# Nanobody mutants against a Chromobacterium DUF2190 family protein

Target: MRNKIYNGDTLTLPAPYDVLSGDPVLIGNLFLVASVGAKKGEPFSGEAEGAFNLPKDPALVVAVGDLIYLDPATRVCVAKAAGKHLIGAAIAPTGNGAGTVAVRLNATTTMVAA

Starting nanobody binder, numbered sequentially: AVQLQASGGGFVQPGGSLRLSCAASGFTFREYPMGWFRQAPGKEREFVSYIYRSQNPTYYEDSVKGRFTISRDNSKNTVYLQMNSLRAEDTATYYCAAIDVGGRYVEAKVYWGQGTQVTVSS

A model of the two together, with the target as the first chain:
């Protein structure tokens, strides 16, 4: 494949803000999970695919297979609502009061809910 | 070893205020979401508040929203819960928690501190 840059499952981009390893990172419609931390403007590596435990709104209740959205302001997983970014689907149930949700990423491009 | 030491509980009249503190050691504090839970006698432990890492977004159980404020000081490895306008229904043992969101494994873990008693009574 002569026009291939690299696999695209991991990206190196300038950090849009200070990030820690494991942080959800949103750059426009690219959603990544940081594999290493970086200061804003410095290069970071992010994983565009895979399954991750991500922070969630404790009020969010999910079953396996439910669509998971990200709030772009807080970068926390939330229920579908206008302006939130679809990032994947839950791979384990999680209930009210829990701080995490296990998400399989839909790969890189988010779709903003109406 | 992970250690979470909650303090600041006590007796207070309705409408009063208390500030809980939780000192943490044995882990890299700034990398963990922190939370408060409470358990009244005969009831299950319930979520009160979370404060997440990085941008520190905060979340509250509906009945405490507007009255309680969670905060953290990463330089002191301490999480706080400012409780205002206390009501009798806020009477419980309060526990701080550190939440291991996880990395390469699916399993998340919660590390619990020892509780501090809050009693709201006239």
């Amino acid at each position: 494949m002569r026009n291939k840059i690299y696999n695209g499952d991991t990206l190196t981009l300038p950090a849009p803000y200070d990030v820690l390893s494991g942080d959800p990172v949103l750059i426009g419609n690219l959603f990544l999970v940081a594999s290493v931390g970086a200061k804003k403007g410095e290069p970071f590596s992010g994983e565009a695919e895979g399954a991750f435990n991500l922070p969630k709104d404790p009020a969010l209740v999910v079953a396996v297979g439910d669509l998971i959205y990200l709030d772009p302001a807080t970068r926390v997983c939330v229920a579908k609502a206008a302006g939130k970014h679809l990032i994947g689907a839950a791979i384990a149930p999680t209930g009210n009061g829990a701080g995490t949700v296990a998400v399989r990423l839909n790969a890189t491009t988010t779709m903003v809910a109406a | 070893a992970v250690q979470l030491q909650a303090s600041g509980g006590g007796f207070v009249q309705p409408g009063g205020s208390l500030r809980l503190s939780c000192a943490a050691s044995g882990f890299t504090f700034r990398e963990y979401p922190m939370g408060w839970f409470r358990q009244a006698p005969g009831k299950e432990r319930e979520f009160v508040s979370y404060i997440y890492r990085s941008q520190n977004p905060t979340y509250y159980e509906d009945s405490v929203k507007g009255r309680f404020t969670i905060s953290r000081d990463n330089s002191k490895n301490t999480v706080y819960l400012q409780m205002n306008s206390l009501r009798a229904e806020d009477t419980a043992t309060y526990y701080c928690a550190a939440i291991d969101v996880g990395g390469r494994y699916v399993e998340a873990k919660v590390y619990w501190g020892q509780g501090t008693q809050v009693t709201v009574s006239s």

All structures and binding effects here are computed, not measured.

## p.Tyr59Arg

Q: Binder Tyr59, in CDR2, rests against target Asp57, Pro58 and Val76. Does p.Tyr59Arg compromise recognition?

A: Yes, predicted recognition is compromised, and the starting design stays. No reliable pose emerges; in this background, arginine may not make up for the ring's lost packing.

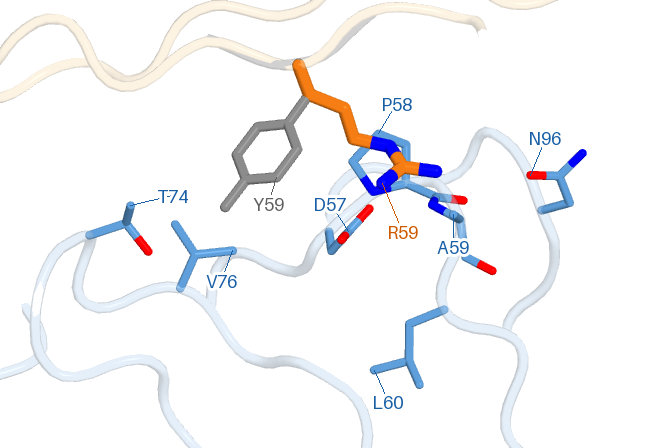
p.Tyr59Arg overlaid on the earlier pose, with the old side chain gray, the new orange, and target Asp57, Pro58 and Val76 blue. These views use one predicted model apiece and draw its polar contacts as dashes; the text goes by what most predictions agree on, which may be fewer bonds.

## p.Val101Pro and p.Glu107Pro

Q: In binder CDR3, Val101 touches target Asn53 and Thr100, its backbone hydrogen-bonding to the former, which binder Glu107 grazes. If I introduce p.Val101Pro and p.Glu107Pro, does binding go down?

A: Yes, predicted binding drops, so neither is kept. The pose is uncertain, but two prolines may overconstrain the loop.

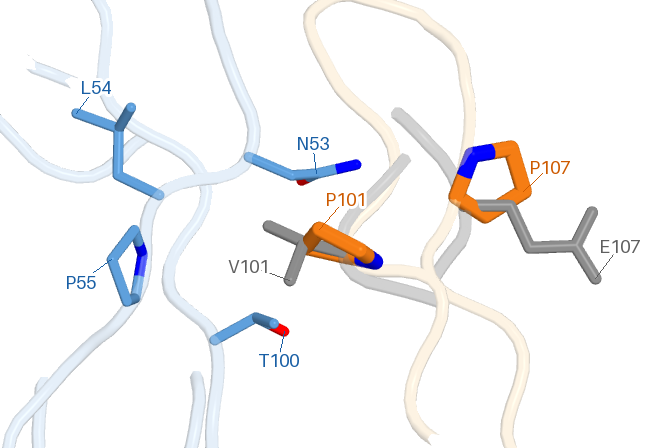
p.Val101Pro and p.Glu107Pro overlaid on the earlier pose, near target Asn53 and Thr100.

## p.Pro33Ile

Q: Binder Pro33, in CDR1, makes no consistent target contact. What verdict would you give p.Pro33Ile?

A: Very favourable; predicted binding rises sharply, making this the best design so far. Ile33 reaches target Pro55. That hydrophobic contact appears to outweigh binder Val101 losing its hydrogen bond to target Asn53 and its packing against target Thr100.

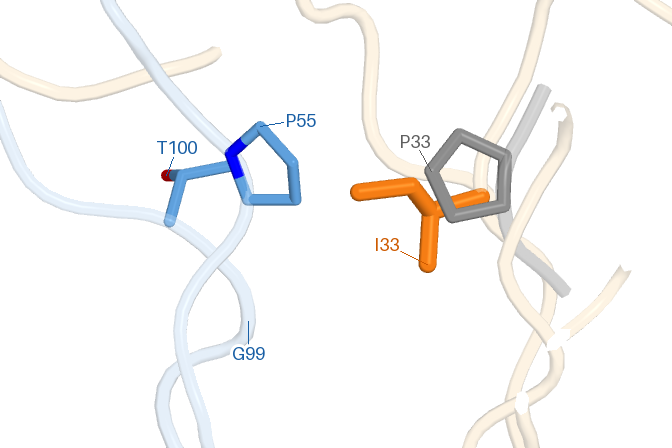
p.Pro33Ile beside target Pro55, Gly99 and Thr100.

## p.Tyr52Glu

Q: Binder Tyr52, in CDR2, lies against target Pro55 and Val76 and hydrogen-bonds to the target backbone at Lys56 and Gly99. How does binding shift, if at all, with p.Tyr52Glu?

A: It is predicted to shift far downward, and the mutant is set aside. No dependable pose results. A charged carboxylate probably substitutes poorly for a ring against nonpolar side chains.

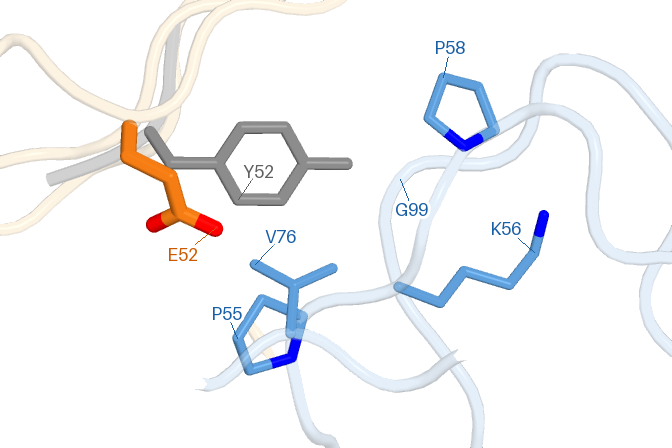
p.Tyr52Glu overlaid on the earlier pose, near target Pro55, Lys56 and Val76.

## p.Tyr105Ser and p.Ala108Tyr

Q: In CDR3, binder Tyr105 hydrogen-bonds through its backbone to target Asn53, and binder Ala108 touches target Thr100. What happens to binding with p.Tyr105Ser and p.Ala108Tyr?

A: It is expected to fall steeply, so neither is kept. Ser105 retains the backbone bond, and Tyr108 contacts target Ala98 and Thr100. These contacts do not explain the fall.

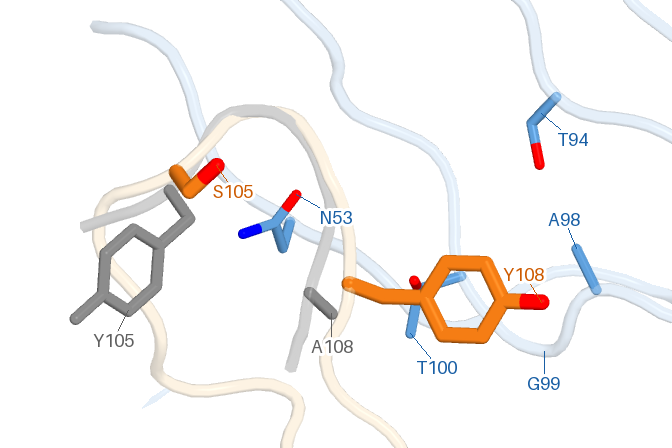
p.Ala108Tyr and p.Tyr105Ser with target Asn53, Ala98 and Thr100.

## p.Val101Pro and p.Val106Ile

Q: In CDR3, binder Val101 now only brushes target Asn53 and Thr100, while binder Val106 meets target Ala92. Do p.Val101Pro and p.Val106Ile compromise recognition?

A: No, predicted recognition is essentially unaffected, and the best design so far stands. Both residues keep their predecessors' contacts. This casts suspicion on Pro107 in the double-proline mutant, although the backgrounds differ.

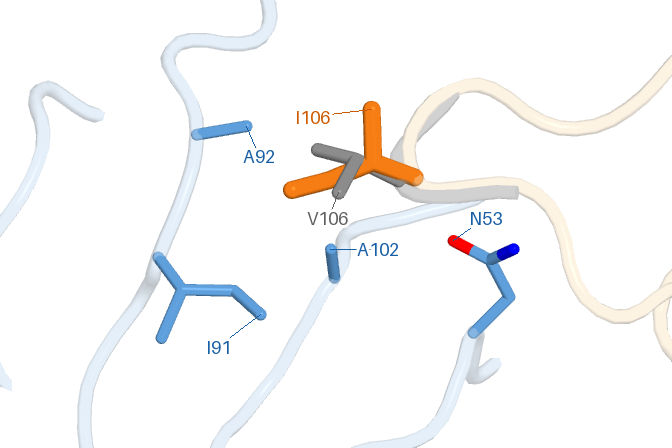
p.Val106Ile near target Ile91, Ala92 and Ala102.

## p.Ile99Arg and p.Tyr105Asn

Q: In CDR3, binder Ile99 grazes target Gly99 and Thr100, and binder Tyr105's backbone bonds to target Asn53. If I introduce p.Ile99Arg and p.Tyr105Asn, does binding go down?

A: Yes, modelled binding drops, and both are discarded. Arg99 settles against target Gly99 and Thr100, while Asn105 preserves the bond. An unpaired charge or the missing aromatic ring could be responsible.

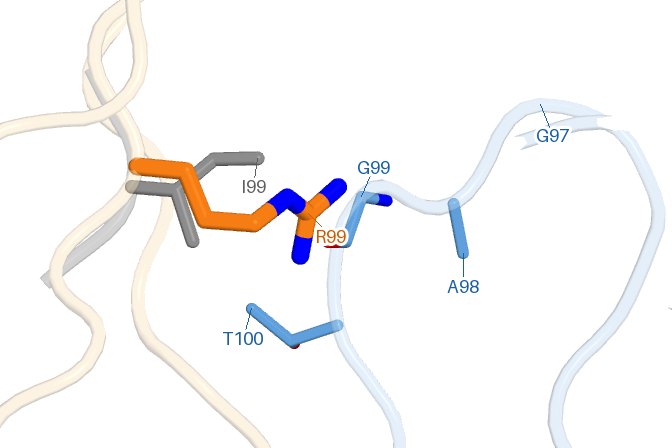
p.Ile99Arg beside target Gly99 and Thr100.

## p.Ile33Trp and p.Glu107Asn

Q: Binder Ile33 sits against target Pro55, and binder Glu107 skims target Asn53. What verdict would you give p.Ile33Trp with p.Glu107Asn?

A: Very unfavourable; predicted binding falls sharply, so neither stays. The mutant cannot be placed reliably. Tryptophan may be too bulky here, but its effect is not isolated.

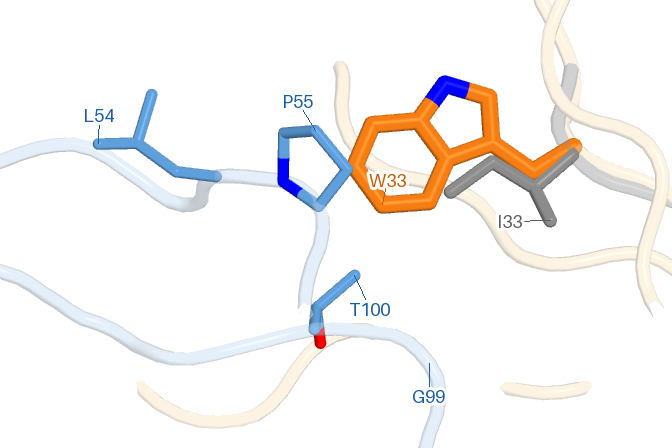
p.Ile33Trp near target Leu54, Pro55 and Thr100.

## p.Ser54Thr and p.Gln55Leu

Q: Binder Ser54 and Gln55, in CDR2, hydrogen-bond to target Asp23 and Arg75, respectively. Can you tell me how binding shifts with p.Ser54Thr and p.Gln55Leu?

A: Predicted binding shifts upward, and this becomes the best design so far. Thr54 keeps the bond to target Asp23, while Leu55 trades a hydrogen bond for packing against target Thr74 and Arg75. Covering their nonpolar portions plausibly helps, though the mutations are not tested separately.

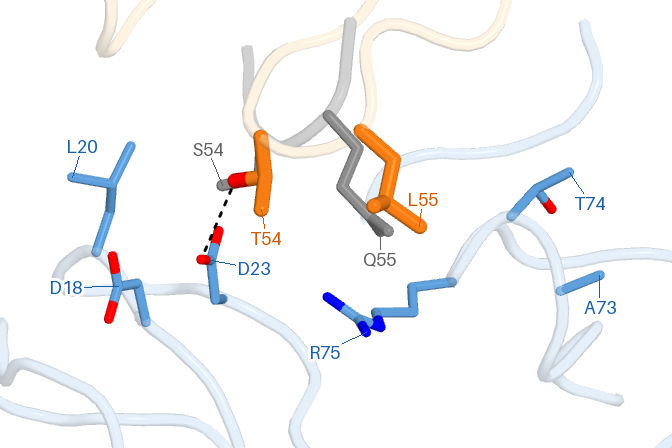
p.Gln55Leu and p.Ser54Thr with target Asp23, Thr74 and Arg75.

## p.Thr54Ser and p.Tyr59Arg

Q: Binder Thr54 bonds to target Asp23, and binder Tyr59 touches target Asp57, Pro58 and Val76. What happens to binding with p.Thr54Ser and p.Tyr59Arg?

A: It is expected to go up, and both enter the best design so far. Ser54 keeps the bond. Arg59 forms salt bridges with target Asp57 and Asp71, hydrogen-bonds to target Thr74, and touches target Pro58 and Val76. Binder Tyr52 loses its bond to target Gly99, and binder Leu55 its contact with target Thr74, but charge pairing probably compensates. Arginine's earlier setback suggests that it depends on binder Ile33, Leu55 or both.

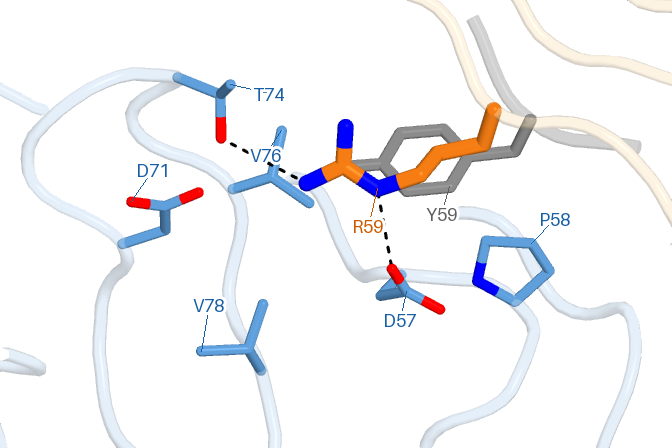
p.Tyr59Arg among target Asp57, Asp71 and Thr74.

## p.Val106Ile

Q: Binder Val106 now nestles against target Ile91, Ala92 and Ala102. Does p.Val106Ile compromise recognition?

A: No, computed recognition is about the same, and valine stays. Ile106 only brushes target Asn53, Ala92 and Ala102. Binder Leu55 regains target Thr74, while binder Arg59 leaves target Val76. Close packing at position 106 may matter little.

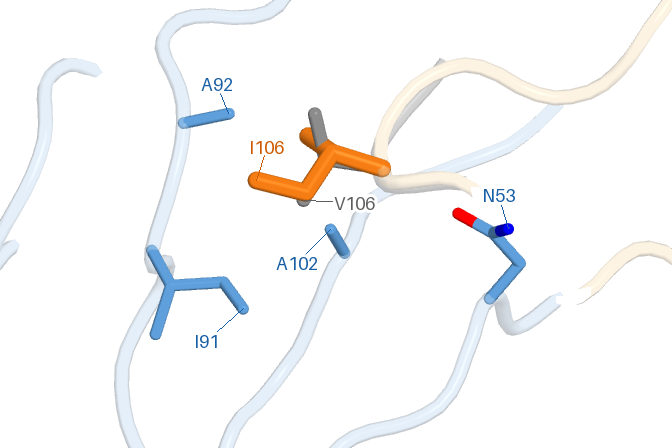
p.Val106Ile with target Asn53, Ile91, Ala92 and Ala102.

## p.Ile33Ser and p.Ala108Ser

Q: Binder Ile33 and Ala108 contact target Pro55 and Thr100, respectively. If I introduce p.Ile33Ser and p.Ala108Ser, does binding go down?

A: Yes, predicted binding drops steeply, and the pair is rejected. No trustworthy pose emerges. Small, polar serine probably cannot replace isoleucine's hydrophobic contact, though either mutation could contribute.

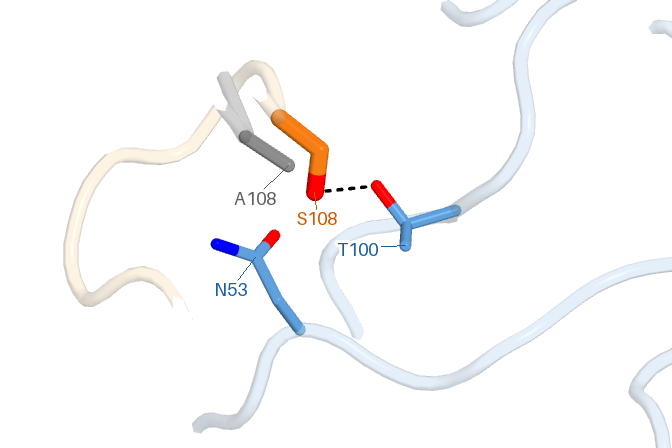
p.Ala108Ser near target Asn53 and Thr100.

## p.Tyr52Trp and p.Ser54Lys

Q: Binder Tyr52 touches target Pro55, Lys56 and Val76, bonding to that lysine's backbone; binder Ser54 bonds to target Asp23. What verdict would you give p.Tyr52Trp with p.Ser54Lys?

A: Very unfavourable; modelled binding is far weaker, so neither is kept. The pose is unresolved. Either larger side chain might crowd CDR2 and disrupt its hydrogen bonds.

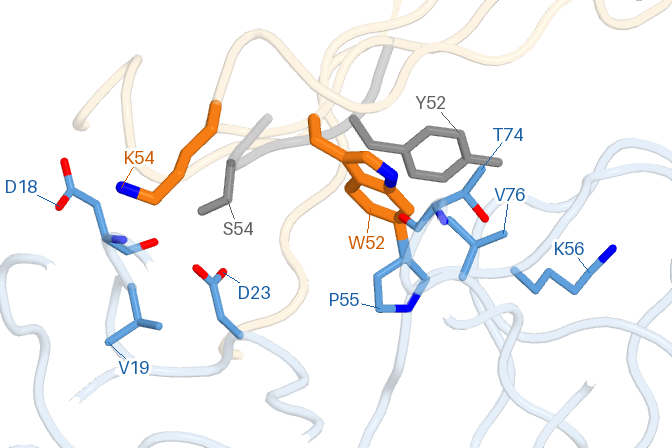
p.Tyr52Trp and p.Ser54Lys with target Asp23, Pro55, Lys56 and Val76.

## p.Pro57Tyr and p.Ala108Ser

Q: Binder Pro57, in CDR2, leans on target Thr74, and binder Ala108 on target Thr100. How does binding shift, if at all, with p.Pro57Tyr and p.Ala108Ser?

A: Predicted binding shifts far downward, and both are dropped. Tyr57 reaches target Thr74 and Val76, and Ser108 adds a hydrogen bond to target Thr100. However, binder Arg59 loses target Thr74 and Val76, suggesting that the ring displaces it. Ser108, shared with the double-serine mutant, may also be costly.

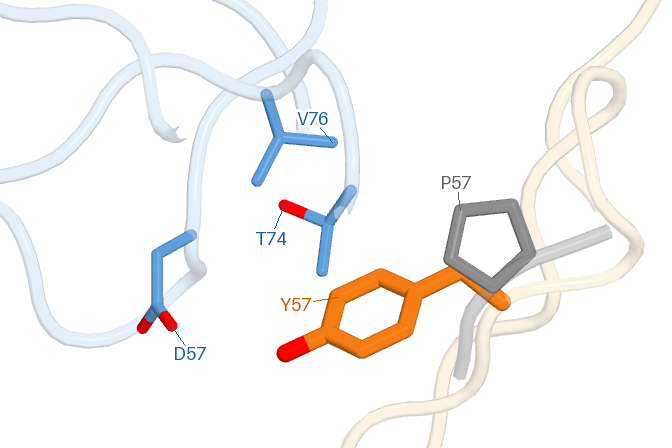
p.Pro57Tyr beside target Asp57, Thr74 and Val76.

## p.Ile33Leu and p.Tyr50Ile

Q: Binder Ile33 touches target Pro55. Binder Tyr50, in CDR2, covers target Pro58, Ala98 and Gly99 and hydrogen-bonds to the target backbone at Gly97 and Gly99. What happens to binding with p.Ile33Leu and p.Tyr50Ile?

A: It is expected to fall sharply, so neither stays. Leu33 still meets target Pro55, but Ile50 retains only target Pro58. Binder Leu55 gains target Thr74, and binder Arg59 loses target Val76. Losing tyrosine's hydrogen bonds is a plausible cause, though not an isolated one.

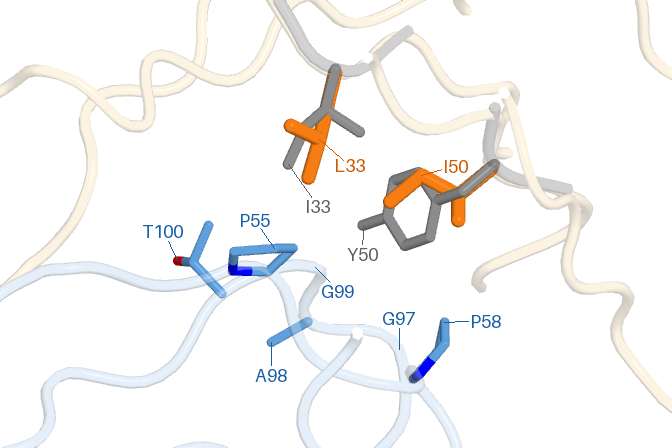
p.Tyr50Ile and p.Ile33Leu with target Pro55, Pro58, Gly97 and Gly99.

## p.Arg53Lys

Q: Binder Arg53, in CDR2, lies along target Leu20, bonds to target Ser21's backbone and forms a salt bridge with target Asp23. Does p.Arg53Lys compromise recognition?

A: Yes, predicted recognition is severely compromised, and arginine stays. Lys53 preserves both polar interactions but loses target Leu20. Binder Tyr50 and Leu55 gain packing against target Gly97 and Thr74, respectively, while binder Arg59 loses target Val76. Charge alone seems insufficient; arginine's broad, flat tip may supply important packing.

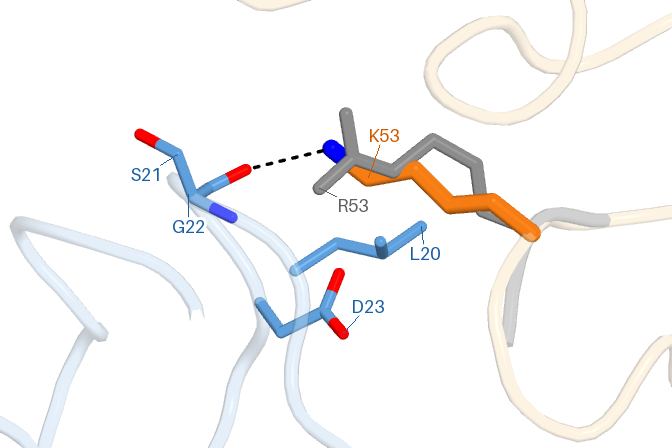
p.Arg53Lys beside target Leu20, Ser21 and Asp23.

## p.Arg53Asn and p.Gly103Leu

Q: Binder Arg53 engages target Leu20, Ser21 and Asp23; binder Gly103, in CDR3, skims target Asn53. If I introduce p.Arg53Asn and p.Gly103Leu, does binding go down?

A: Yes, computed binding drops steeply, and both are discarded. Binder Asn53 only hydrogen-bonds to target Asp23, while Leu103 reaches target Gly22 and Phe52. Binder Ser54 and Leu55 gain contacts, whereas binder Arg59 and Val106 lose some. Arginine's missing charge and reach may explain the result, though replacing a flexible glycine could also hurt.

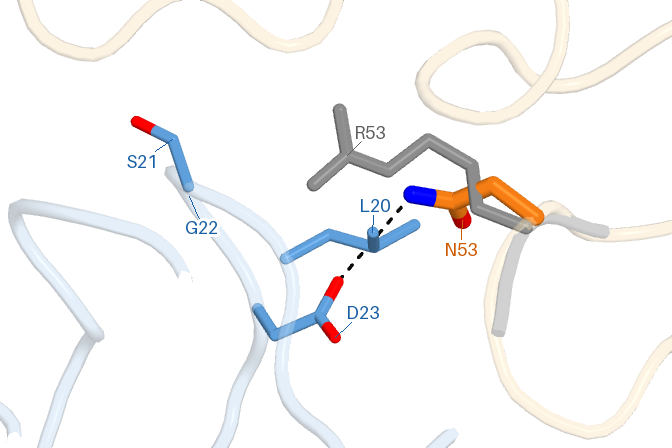
p.Arg53Asn near target Leu20, Ser21 and Asp23.

## p.Tyr50His

Q: Binder Tyr50 spans target Pro58 and the target loop from Gly97 to Gly99. What verdict would you give p.Tyr50His?

A: Very unfavourable; predicted binding goes far down, so tyrosine remains. No reliable pose is found. Histidine is probably too short to reproduce tyrosine's bonds to the target backbone.

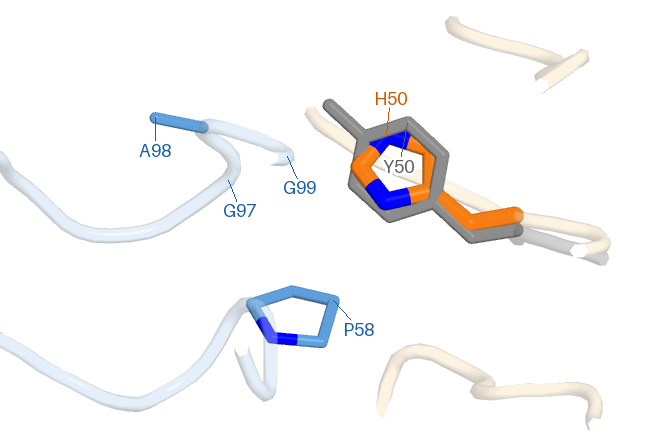
p.Tyr50His with target Pro58, Gly97, Ala98 and Gly99.

## p.Arg59Tyr

Q: Binder Arg59 pairs with target Asp57 and Asp71 and contacts target Pro58, Thr74 and Val76. Can you tell me how binding shifts with p.Arg59Tyr?

A: Predicted binding shifts downward, and arginine is retained. Tyr59 rests on target Asp57, Pro58 and Val76. Binder Tyr52 recovers its bond to target Gly99 and binder Leu55 its contact with target Thr74, apparently too little to replace the salt bridges. This reversal isolates arginine's advantage in this background.

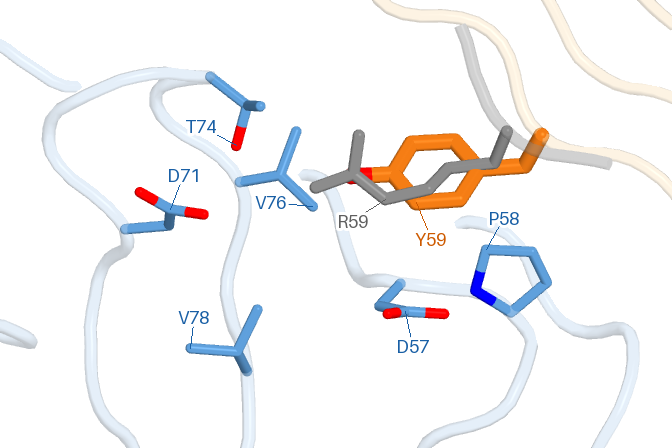
p.Arg59Tyr among target Asp57, Pro58, Asp71 and Val76.

## p.Pro33Ile, p.Gln55Leu and p.Tyr59Arg together

The overall best design carries these three mutations and is predicted to bind far better than the start, with a confidently modelled interface.

Final sequence: AVQLQASGGGFVQPGGSLRLSCAASGFTFREYIMGWFRQAPGKEREFVSYIYRSLNPTRYEDSVKGRFTISRDNSKNTVYLQMNSLRAEDTATYYCAAIDVGGRYVEAKVYWGQGTQVTVSS

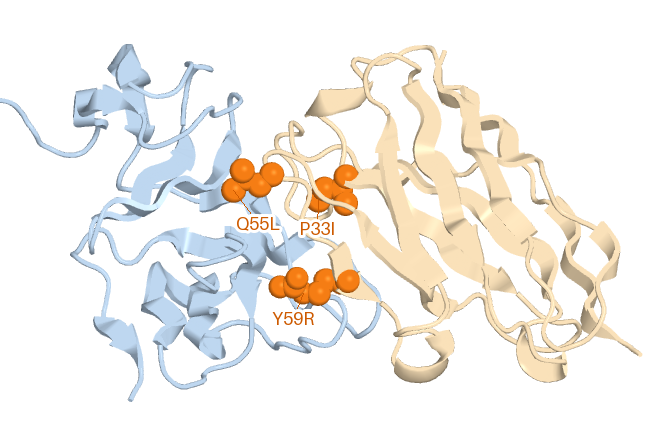
The final complex, with the target pale blue, the binder pale orange and side chains differing from the start as orange spheres.

The predictions favour an interface carried by binder CDR2 and supported by Ile33, a medium-sized hydrophobic residue against target Pro55. Binder Tyr50 and Tyr52 combine ring packing with hydrogen bonds to the target backbone. Binder Arg53 supplies both packing on target Leu20 and charge for target Asp23, which also accepts a bond from a small hydroxyl side chain at binder position 54. With Ile33 and nonpolar Leu55 present in the binder, Arg59 is favoured opposite target Asp57 and Asp71.

The predictions argue against replacing binder Tyr50, Tyr52 or Arg53, where even lysine is a poor substitute. CDR3 tolerates Pro101 with Ile106, but nothing tried there brings a predicted gain. Paired mutations suggest, less firmly, avoiding very bulky or small polar residues at binder position 33, large ones at 54 and 57, and replacements for Ala108, even those that add contacts.